# Shaping a minibinder against a DOPA-dioxygenase-like protein

A lone phenylalanine, on a helix near the end of the chain, marked one side of the binding site on the target, a bacterial DOPA-dioxygenase-like protein. Nearby lay a cluster of histidines and a loop bearing arginines. Nothing was measured in a laboratory: every structure and outcome here was computed.

Target sequence: MNKKTDITGFHAHIYFDTVSREAAARIREGLGAKFDVRLGRWHEQRVGPHPKSMYQVAFLPHQFGEVVPWLMVNREGLDILVHPETGDDVKDHTDNSLWLGEKLPLNIEFLQRLKTI

Starting binder, 72 residues: QSALEKFFESDEFQKVLASISDDDEKSAIKMIIEKLKKAKPSAYKELLNFLEAYLVDYPKILEIIKELEGLQ

Here is the predicted structure of the unmutated complex.
């Protein structure tokens, strides 16, 4: 019997570099001012499967229709990963993912190997 | 219980874990530690490499882990 997939939350990852860090800061300020979201730490160094600097934004399923459209029009050209939390990290970063801008090369093998080791 | 496993239960490490506000990062670290407790020796180094990927901002902790790994 297949388990029903529930979405318990969402993460957005705002990717930046030294040139675009100020744009990432403006996006972060806007998110905090407009929405009751959880703003994660600034990661200047690569962490986990992420290929460059980023911070995470965590929000609830009922906020999706407000947060994601706001990011679509306010991202200032920055690439953003949006994914659900379903309990399947690999699938959430692949089949279940949504990219605003360019799809970046996530280290999916890292996630796959961690899951099975 | 190995010295490394004792370190993961120590106040020093637990304070670091508590300081990590990103829930997915904290969960990944906890999962890796649980896997280390059950790991065969052949998987130990690889699991520690996964742990390093989440602790990049904590170089003092990584130094301690490397020293304790060397004792095993």
């Amino acid at each position: 019997m297949n388990k029903k997939t529930d979405i318990t939350g969402f993460h957005a990852h705002i990717y930046f570099d030294t040139v675009s860090r100020e744009a990432a800061a403006r996006i972060r300020e806007g998110l905090g001012a407009k929405f009751d979201v959880r703003l994660g730490r600034w990661h200047e160094q690569r962490v986990g499967p992420h290929p460059k600097s980023m911070y995470q934004v965590a929000f609830l399923p009922h906020q999706f229709g407000e947060v994601v459209p706001w990011l679509m029009v306010n991202r200032e050209g920055l690439d953003i990963l949006v994914h659900p939390e379903t309990g399947d990290d690999v699938k959430d970063h692949t089949d279940n993912s949504l990219w605003l801008g360019e799809k970046l090369p996530l280290n999916i093998e890292f996630l796959q190997r961690l899951k099975t080791i | 219980q190995s010295a490394l496993e004792k370190f993961f239960e120590s106040d020093e490490f637990q304070k670091v874990l508590a300081s990590i506000s990103d829930d997915d990062e904290k969960s990944a670290i906890k999962m890796i530690i649980e896997k280390l407790k059950k790991a065969k020796p052949s998987a130990y180094k690889e699991l520690l490499n996964f742990l390093e990927a989440y602790l990049v901002d904590y170089p003092k902790i990584l130094e301690i882990i490397k020293e304790l790994e060397g004792l095993q």

Each round altered the parent sequence, meaning the best design up to that point, and was judged against it.

## Round 1: Lys24, Val47, Phe58

The binder received lysine in place of Asp24, valine in place of Leu47 and phenylalanine in place of Tyr58. On the target, the aspartate had touched His11 and Gln56, the leucine Ile117, and the tyrosine Arg41.

The prediction was that these substitutions greatly weakened binding. No reliable pose emerged. Charge reversal may have hurt, but no single change could be blamed.

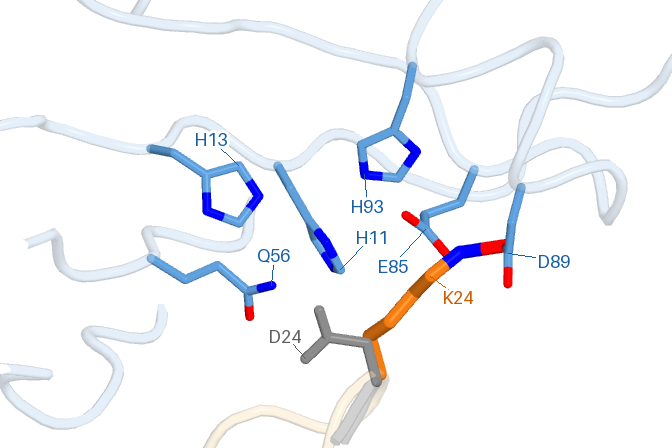
Lysine (orange) in place of Asp24 (gray), with target residues including His11 and Gln56 (blue). Only one of the repeated predictions is pictured each time, with dashes for its possible hydrogen bonds; a bond that most other predictions lack is treated as absent in the text.

## Round 2: Gln23, Met53, His57

Glutamine went in place of Asp23, methionine in place of Ala53 and histidine in place of Asp57. Asp23 had formed a salt bridge with target Arg38, Ala53 had met target Gly48 and Phe110, and Asp57 had hydrogen-bonded to target Gln45.

If these were introduced, binding was expected to weaken sharply. The binder could not be placed with confidence. Removing two acids near an arginine-rich loop was possibly costly.

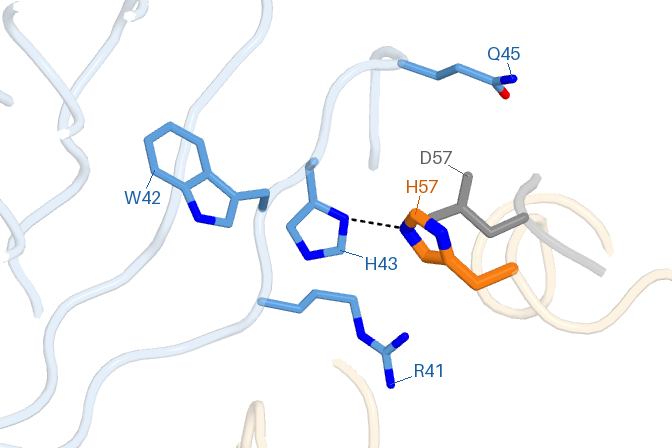
Histidine in place of Asp57, near target His43 and Gln45.

## Round 3: Glu23, Lys31, Ala50

This round put glutamate in place of Asp23, lysine in place of Met31 and alanine in place of Phe50. Asp23 had paired with target Arg38, Met31 had leaned on target Leu114, and Phe50 had nestled among target Phe110, Arg113, Leu114 and Ile117.

Should the binder carry all three, its affinity was predicted to fall steeply. Its position became uncertain, perhaps because two hydrophobic side chains were lost together.

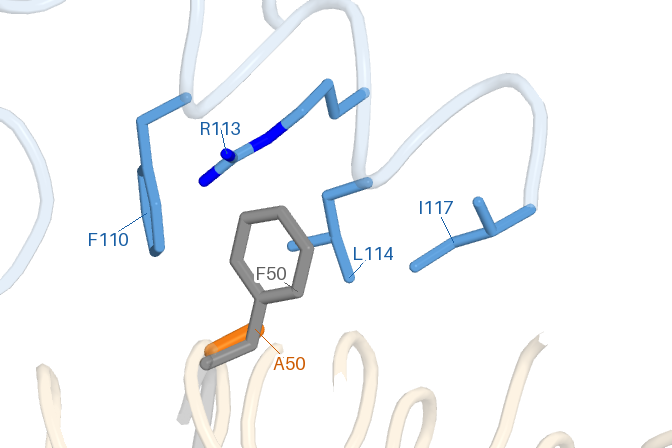
Alanine in place of Phe50, facing target Phe110 and Leu114.

## Round 4: Pro50

Proline stood in place of Phe50, whose ring had rested against the target's last helix.

The proline variant bound far worse in the prediction, with no trustworthy pose. Proline lacks both the aromatic ring and the backbone NH used in helical hydrogen bonds, so packing and helix shape may both have suffered.

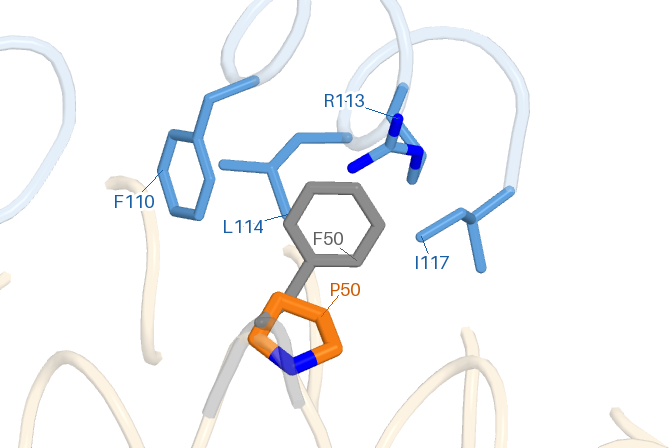
Proline in place of Phe50, opposite target Phe110, Leu114 and Ile117.

## Round 5: Lys22, Trp25, Ile54

Next came lysine in place of Asp22, tryptophan in place of Glu25 and isoleucine in place of Tyr54. The acids had hydrogen-bonded to the target's Arg41 backbone and His43, respectively, while the tyrosine had covered target Gly48 and Phe110.

The modelled interface was plausibly much less stable. Without a dependable pose, the contacts offered no explanation.

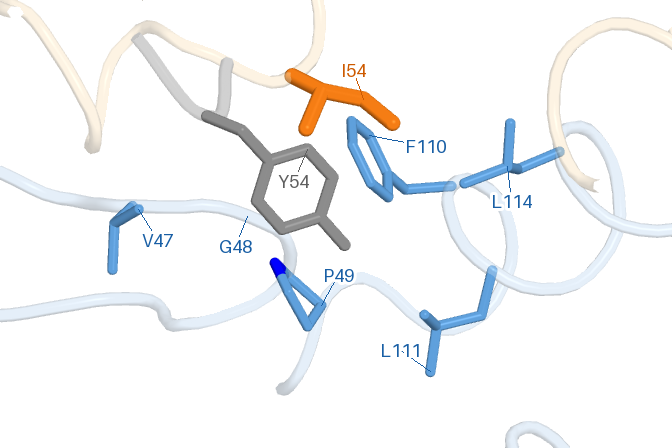
Isoleucine in place of Tyr54, laid onto the earlier pose beside target Gly48 and Phe110.

## Round 6: Gln25

Glutamine went in place of Glu25, which had hydrogen-bonded to target His43.

The prediction was that this strengthened binding. Gln25 only grazed target His43 and Val47, but new hydrogen bonds joined the binder's Ser21 backbone to target Arg38 and its Asp23 to target His11. Neutralizing one of four consecutive acids may have eased repulsion and let that stretch settle. This became the parent sequence.

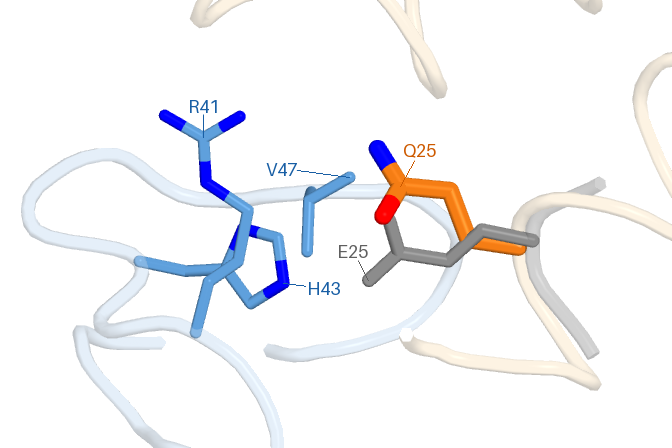
Glutamine in place of Glu25, near target Arg41, His43 and Val47.

## Round 7: His24, Lys47, Glu57

The binder took histidine in place of Asp24, lysine in place of Leu47 and glutamate in place of Asp57. Asp24 now hydrogen-bonded to target His11, close to the like charge of target Asp89. Leu47 touched target Ile117, and Asp57 hydrogen-bonded to target His43.

If these were introduced, binding was expected to weaken greatly. No pose was convincing. Putting a charge at a hydrophobic contact was one possible cause.

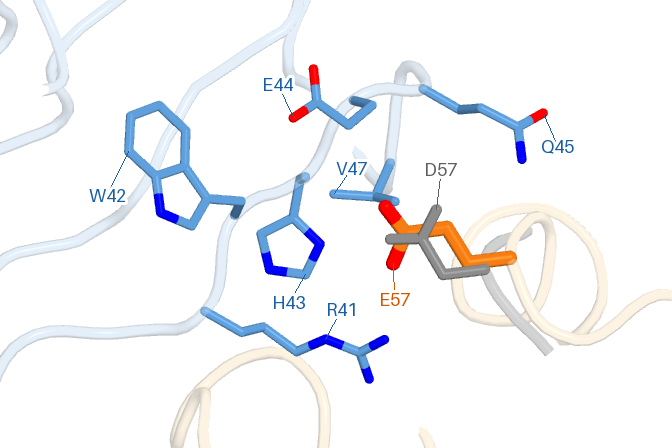
Glutamate in place of Asp57, beside target Arg41, His43 and Gln45.

## Round 8: Gln24, Val31, Val54

Glutamine stood in place of Asp24, and valine in place of both Met31 and Tyr54. On the target, the aspartate had contacted His11, the methionine Leu114, and the tyrosine Gly48, Pro49 and Phe110.

Should the binder carry these, its affinity was predicted to drop sharply. Its placement was unresolved. Valine is short and branches near the backbone, which may have cost both reach and helix stability.

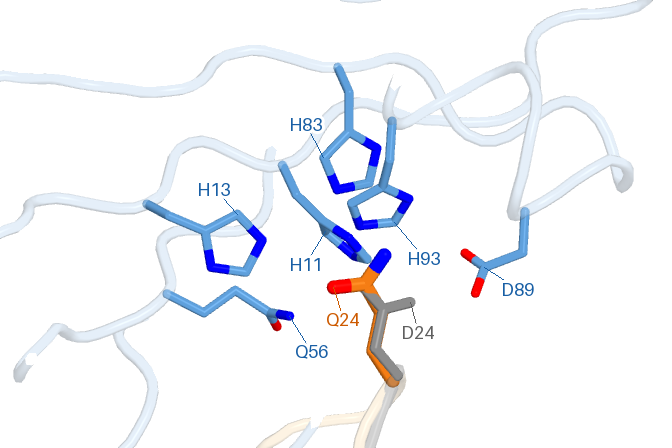
Glutamine in place of Asp24, laid onto the earlier pose near target His11 and Asp89.

## Round 9: Ala50

Alanine in place of Phe50 was tried alone, removing the ring that had touched target Phe110, Arg113, Leu114 and Ile117.

The alanine variant was computed to bind far worse. Ala50 reached only target Phe110, and the binder's Ala43 lost target Ile117, although its Tyr58 gained packing against target Arg41. A methyl group apparently could not fill the space the ring had occupied.

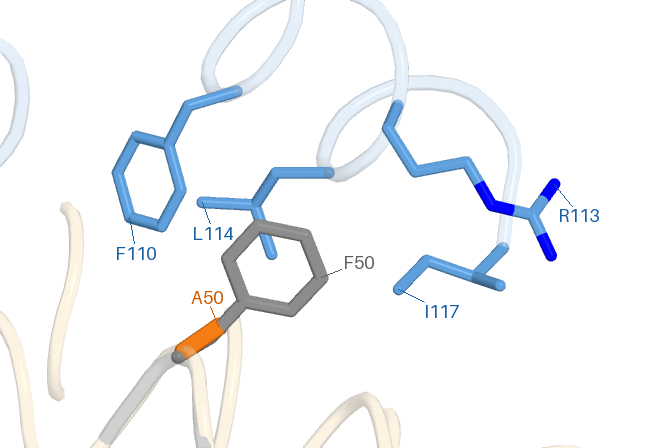
Alanine in place of Phe50, with target Phe110, Arg113, Leu114 and Ile117.

## Round 10: Thr21

Threonine went in place of Ser21, a loop residue whose backbone had hydrogen-bonded to target Arg38.

The modelled interface was plausibly about as stable as before, and the parent sequence stayed. That bond survived, probably because it needed no particular side chain. The binder's Val56 gained packing against target Gln45, while its Asp22 lost the bond to target Arg41.

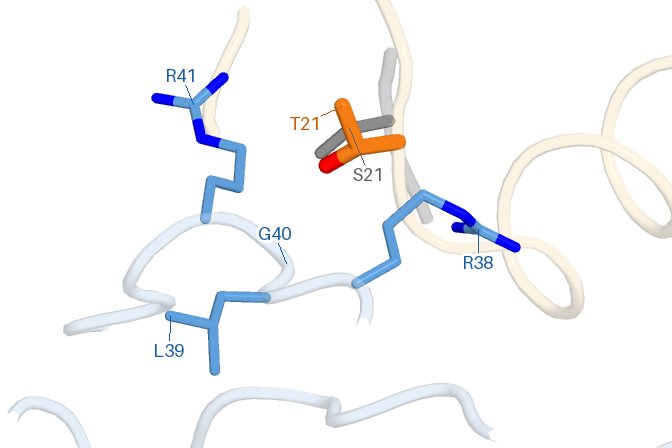
Threonine in place of Ser21, alongside target Arg38 through Arg41.

## Round 11: Pro3, Thr21, Glu24

This round combined proline in place of Ala3, threonine in place of Ser21 and glutamate in place of Asp24. Ala3 had made no lasting contact, while Ser21 and Asp24 had bonded to target Arg38 and His11, respectively.

The prediction was that binding stayed about the same, and none was kept. Glu24 hydrogen-bonded to target His11 and His50, and the binder's Asp23 to target Gln56. Thr21 merely brushed the target loop, and Pro3 stayed clear. Gains and losses may have cancelled.

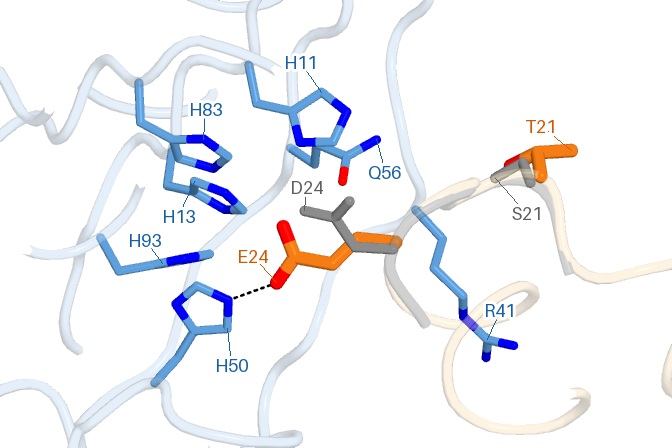
Glutamate in place of Asp24 and threonine in place of Ser21, with target His11, Arg41 and His50.

## Round 12: Tyr31

Tyrosine stood in place of Met31, which had reached from the binder's third helix to target Leu114.

If it was introduced, binding was expected to weaken. Tyr31 still met that leucine, and the binder's Lys35 gained packing against target Ile117, so the contacts did not explain the decline.

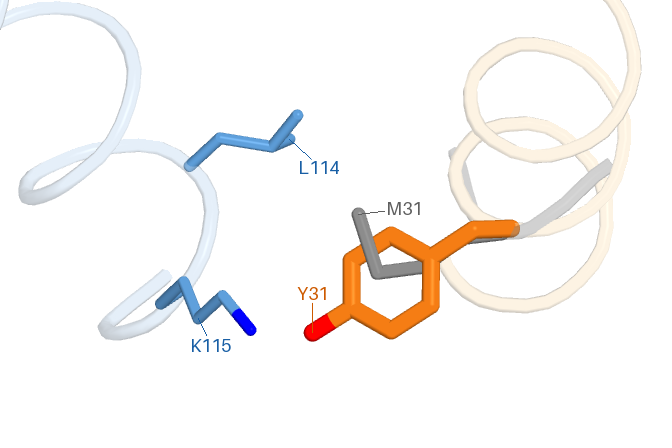
Tyrosine in place of Met31, beside target Leu114 and Lys115.

## Round 13: Gln22, Tyr24, Gln58

Glutamine went in place of both Asp22 and Tyr58, and tyrosine in place of Asp24. Asp22 had contacted target Arg41, His43 and Gln56. Tyr58 had bonded to target Arg41, and Asp24 to target His11.

Should the binder carry these, its affinity was predicted to fall steeply. Gln22 preserved the hydrogen bonds, but Tyr24 lay against target Gln56, Gln58 scarcely reached target Arg41, and the binder's Asp23 lost target His11. A bulky, neutral ring may have suited the histidine cluster poorly.

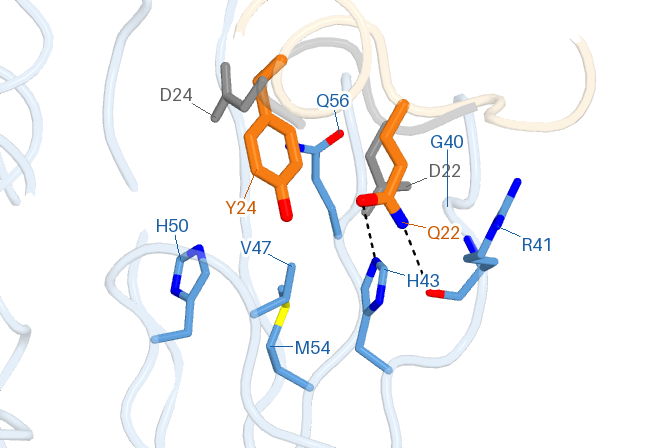
Glutamine in place of Asp22 and tyrosine in place of Asp24, near target Arg41, His43 and Gln56.

## Round 14: Glu24, Pro56, Lys64

The binder received glutamate in place of Asp24, proline in place of Val56 and lysine in place of Ile64. Asp24 had bonded to target His11. Val56 had touched target Val47 and bonded through its backbone to target Gln45. Ile64 had no steady partner.

This variant was predicted to bind better and became the parent sequence. Glu24 hydrogen-bonded to target His13, no longer crowding target Asp89. Pro56 kept valine's contacts and added packing against target Gln45, while Lys64 stayed clear. The binder's Asp23 gained a bond to target Gln56 as its Ser21 lost target Arg38. Proline may have stiffened the loop, but its contribution was not isolated.

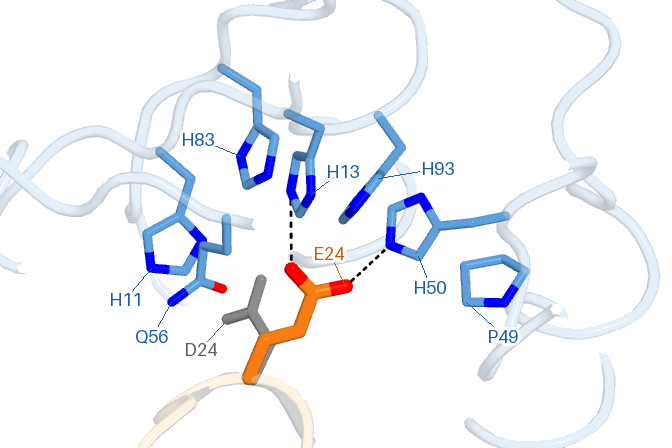
Glutamate in place of Asp24, among target His11, His13 and His50.

## Round 15: Lys57

Lysine stood in place of Asp57, the loop residue that had hydrogen-bonded to target His43.

The modelled interface was plausibly far less stable. Lys57 only skimmed target Gln45, and the binder's Pro56 lost its backbone bond there. Lysine cannot accept a hydrogen bond through its charged tip, and nearby target Arg41 may have repelled it.

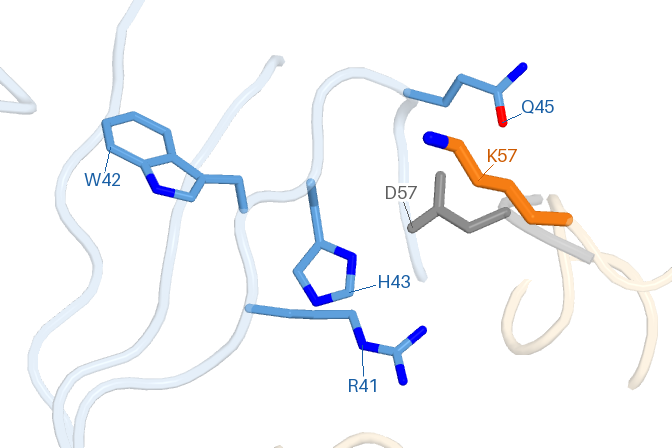
Lysine in place of Asp57, near target Arg41, His43 and Gln45.

## Round 16: Arg35, Arg54, Ser57

Arginine went in place of both Lys35 and Tyr54, and serine in place of Asp57. On the target, the lysine had bonded to the Ile117 backbone, the tyrosine had covered Gly48, Pro49 and Phe110, and the aspartate had held His43.

The prediction was that these greatly weakened binding. No credible pose remained. A more positive binder may have been a poor match for this arginine-bearing surface.

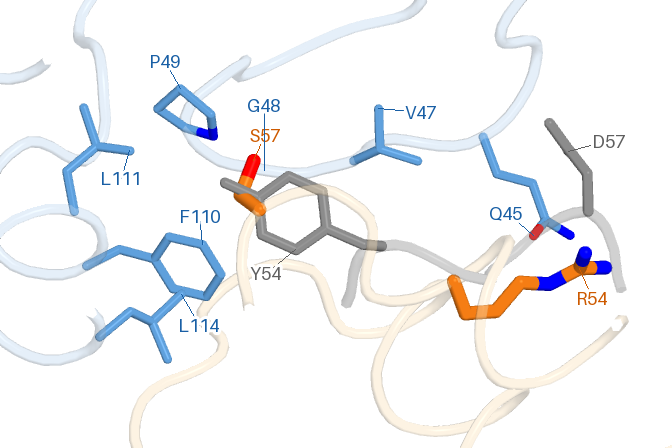
Arginine in place of Tyr54 and serine in place of Asp57, with target Gln45, Pro49 and Phe110.

## Round 17: Glu57

Glutamate in place of Asp57 lengthened the acid that had bonded to target His43.

If it was introduced, binding was expected to improve, and it was kept. Glu57 held that bond and also lay against target Arg41, probably thanks to its extra reach. The binder's Ser21 took over from its Asp22 in bonding to the target's Arg41 backbone. Asp22 bonded to target Gln56, Asp23 packed against target Arg38, and Glu24 let go of target His13. Round 7's decline therefore likely reflected the accompanying substitutions or the different parent sequence.

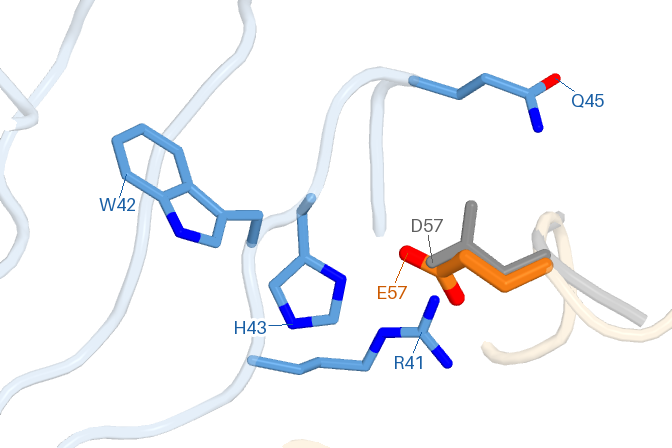
Glutamate in place of Asp57, with target Arg41 and His43.

## The resulting design

The best design came from round 17 and was predicted to bind far better than the start. It carried Glu24, Gln25, Pro56, Glu57 and Lys64.

Final sequence: QSALEKFFESDEFQKVLASISDDEQKSAIKMIIEKLKKAKPSAYKELLNFLEAYLPEYPKILEKIKELEGLQ

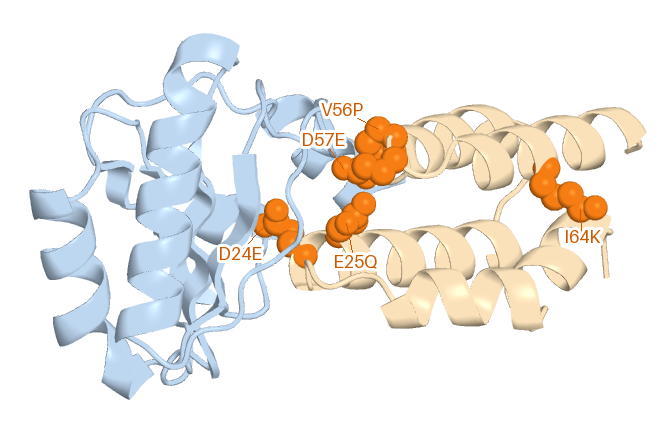
The final complex, with the target pale blue, the binder pale orange and side chains that differ from the start as orange spheres.

## What this target wanted from a binder

The predictions favored a hydrophobic face against target Phe110, Leu114 and Ile117. The binder's aromatic Phe50 was its best-supported anchor, surrounded by Met31, Ile32, Leu47 and Tyr54. At position 31, flexible methionine did better than tyrosine.

On the polar side, the favored binder kept acids at positions 22 to 24: Asp22 met target His43 and Gln56, Asp23 paired with target Arg38, and Glu24 finally bonded to target His50 and His93. Neutral glutamine was preferred at position 25, and the longer acid, glutamate, at 57. Glu24, Pro56 and Lys64 were favored only as a group.

The predictions argued most directly against alanine or proline at binder position 50 and lysine at 57. Replacing the binder's Tyr54 or removing its charge at 24 also fared badly every time, though always alongside other substitutions.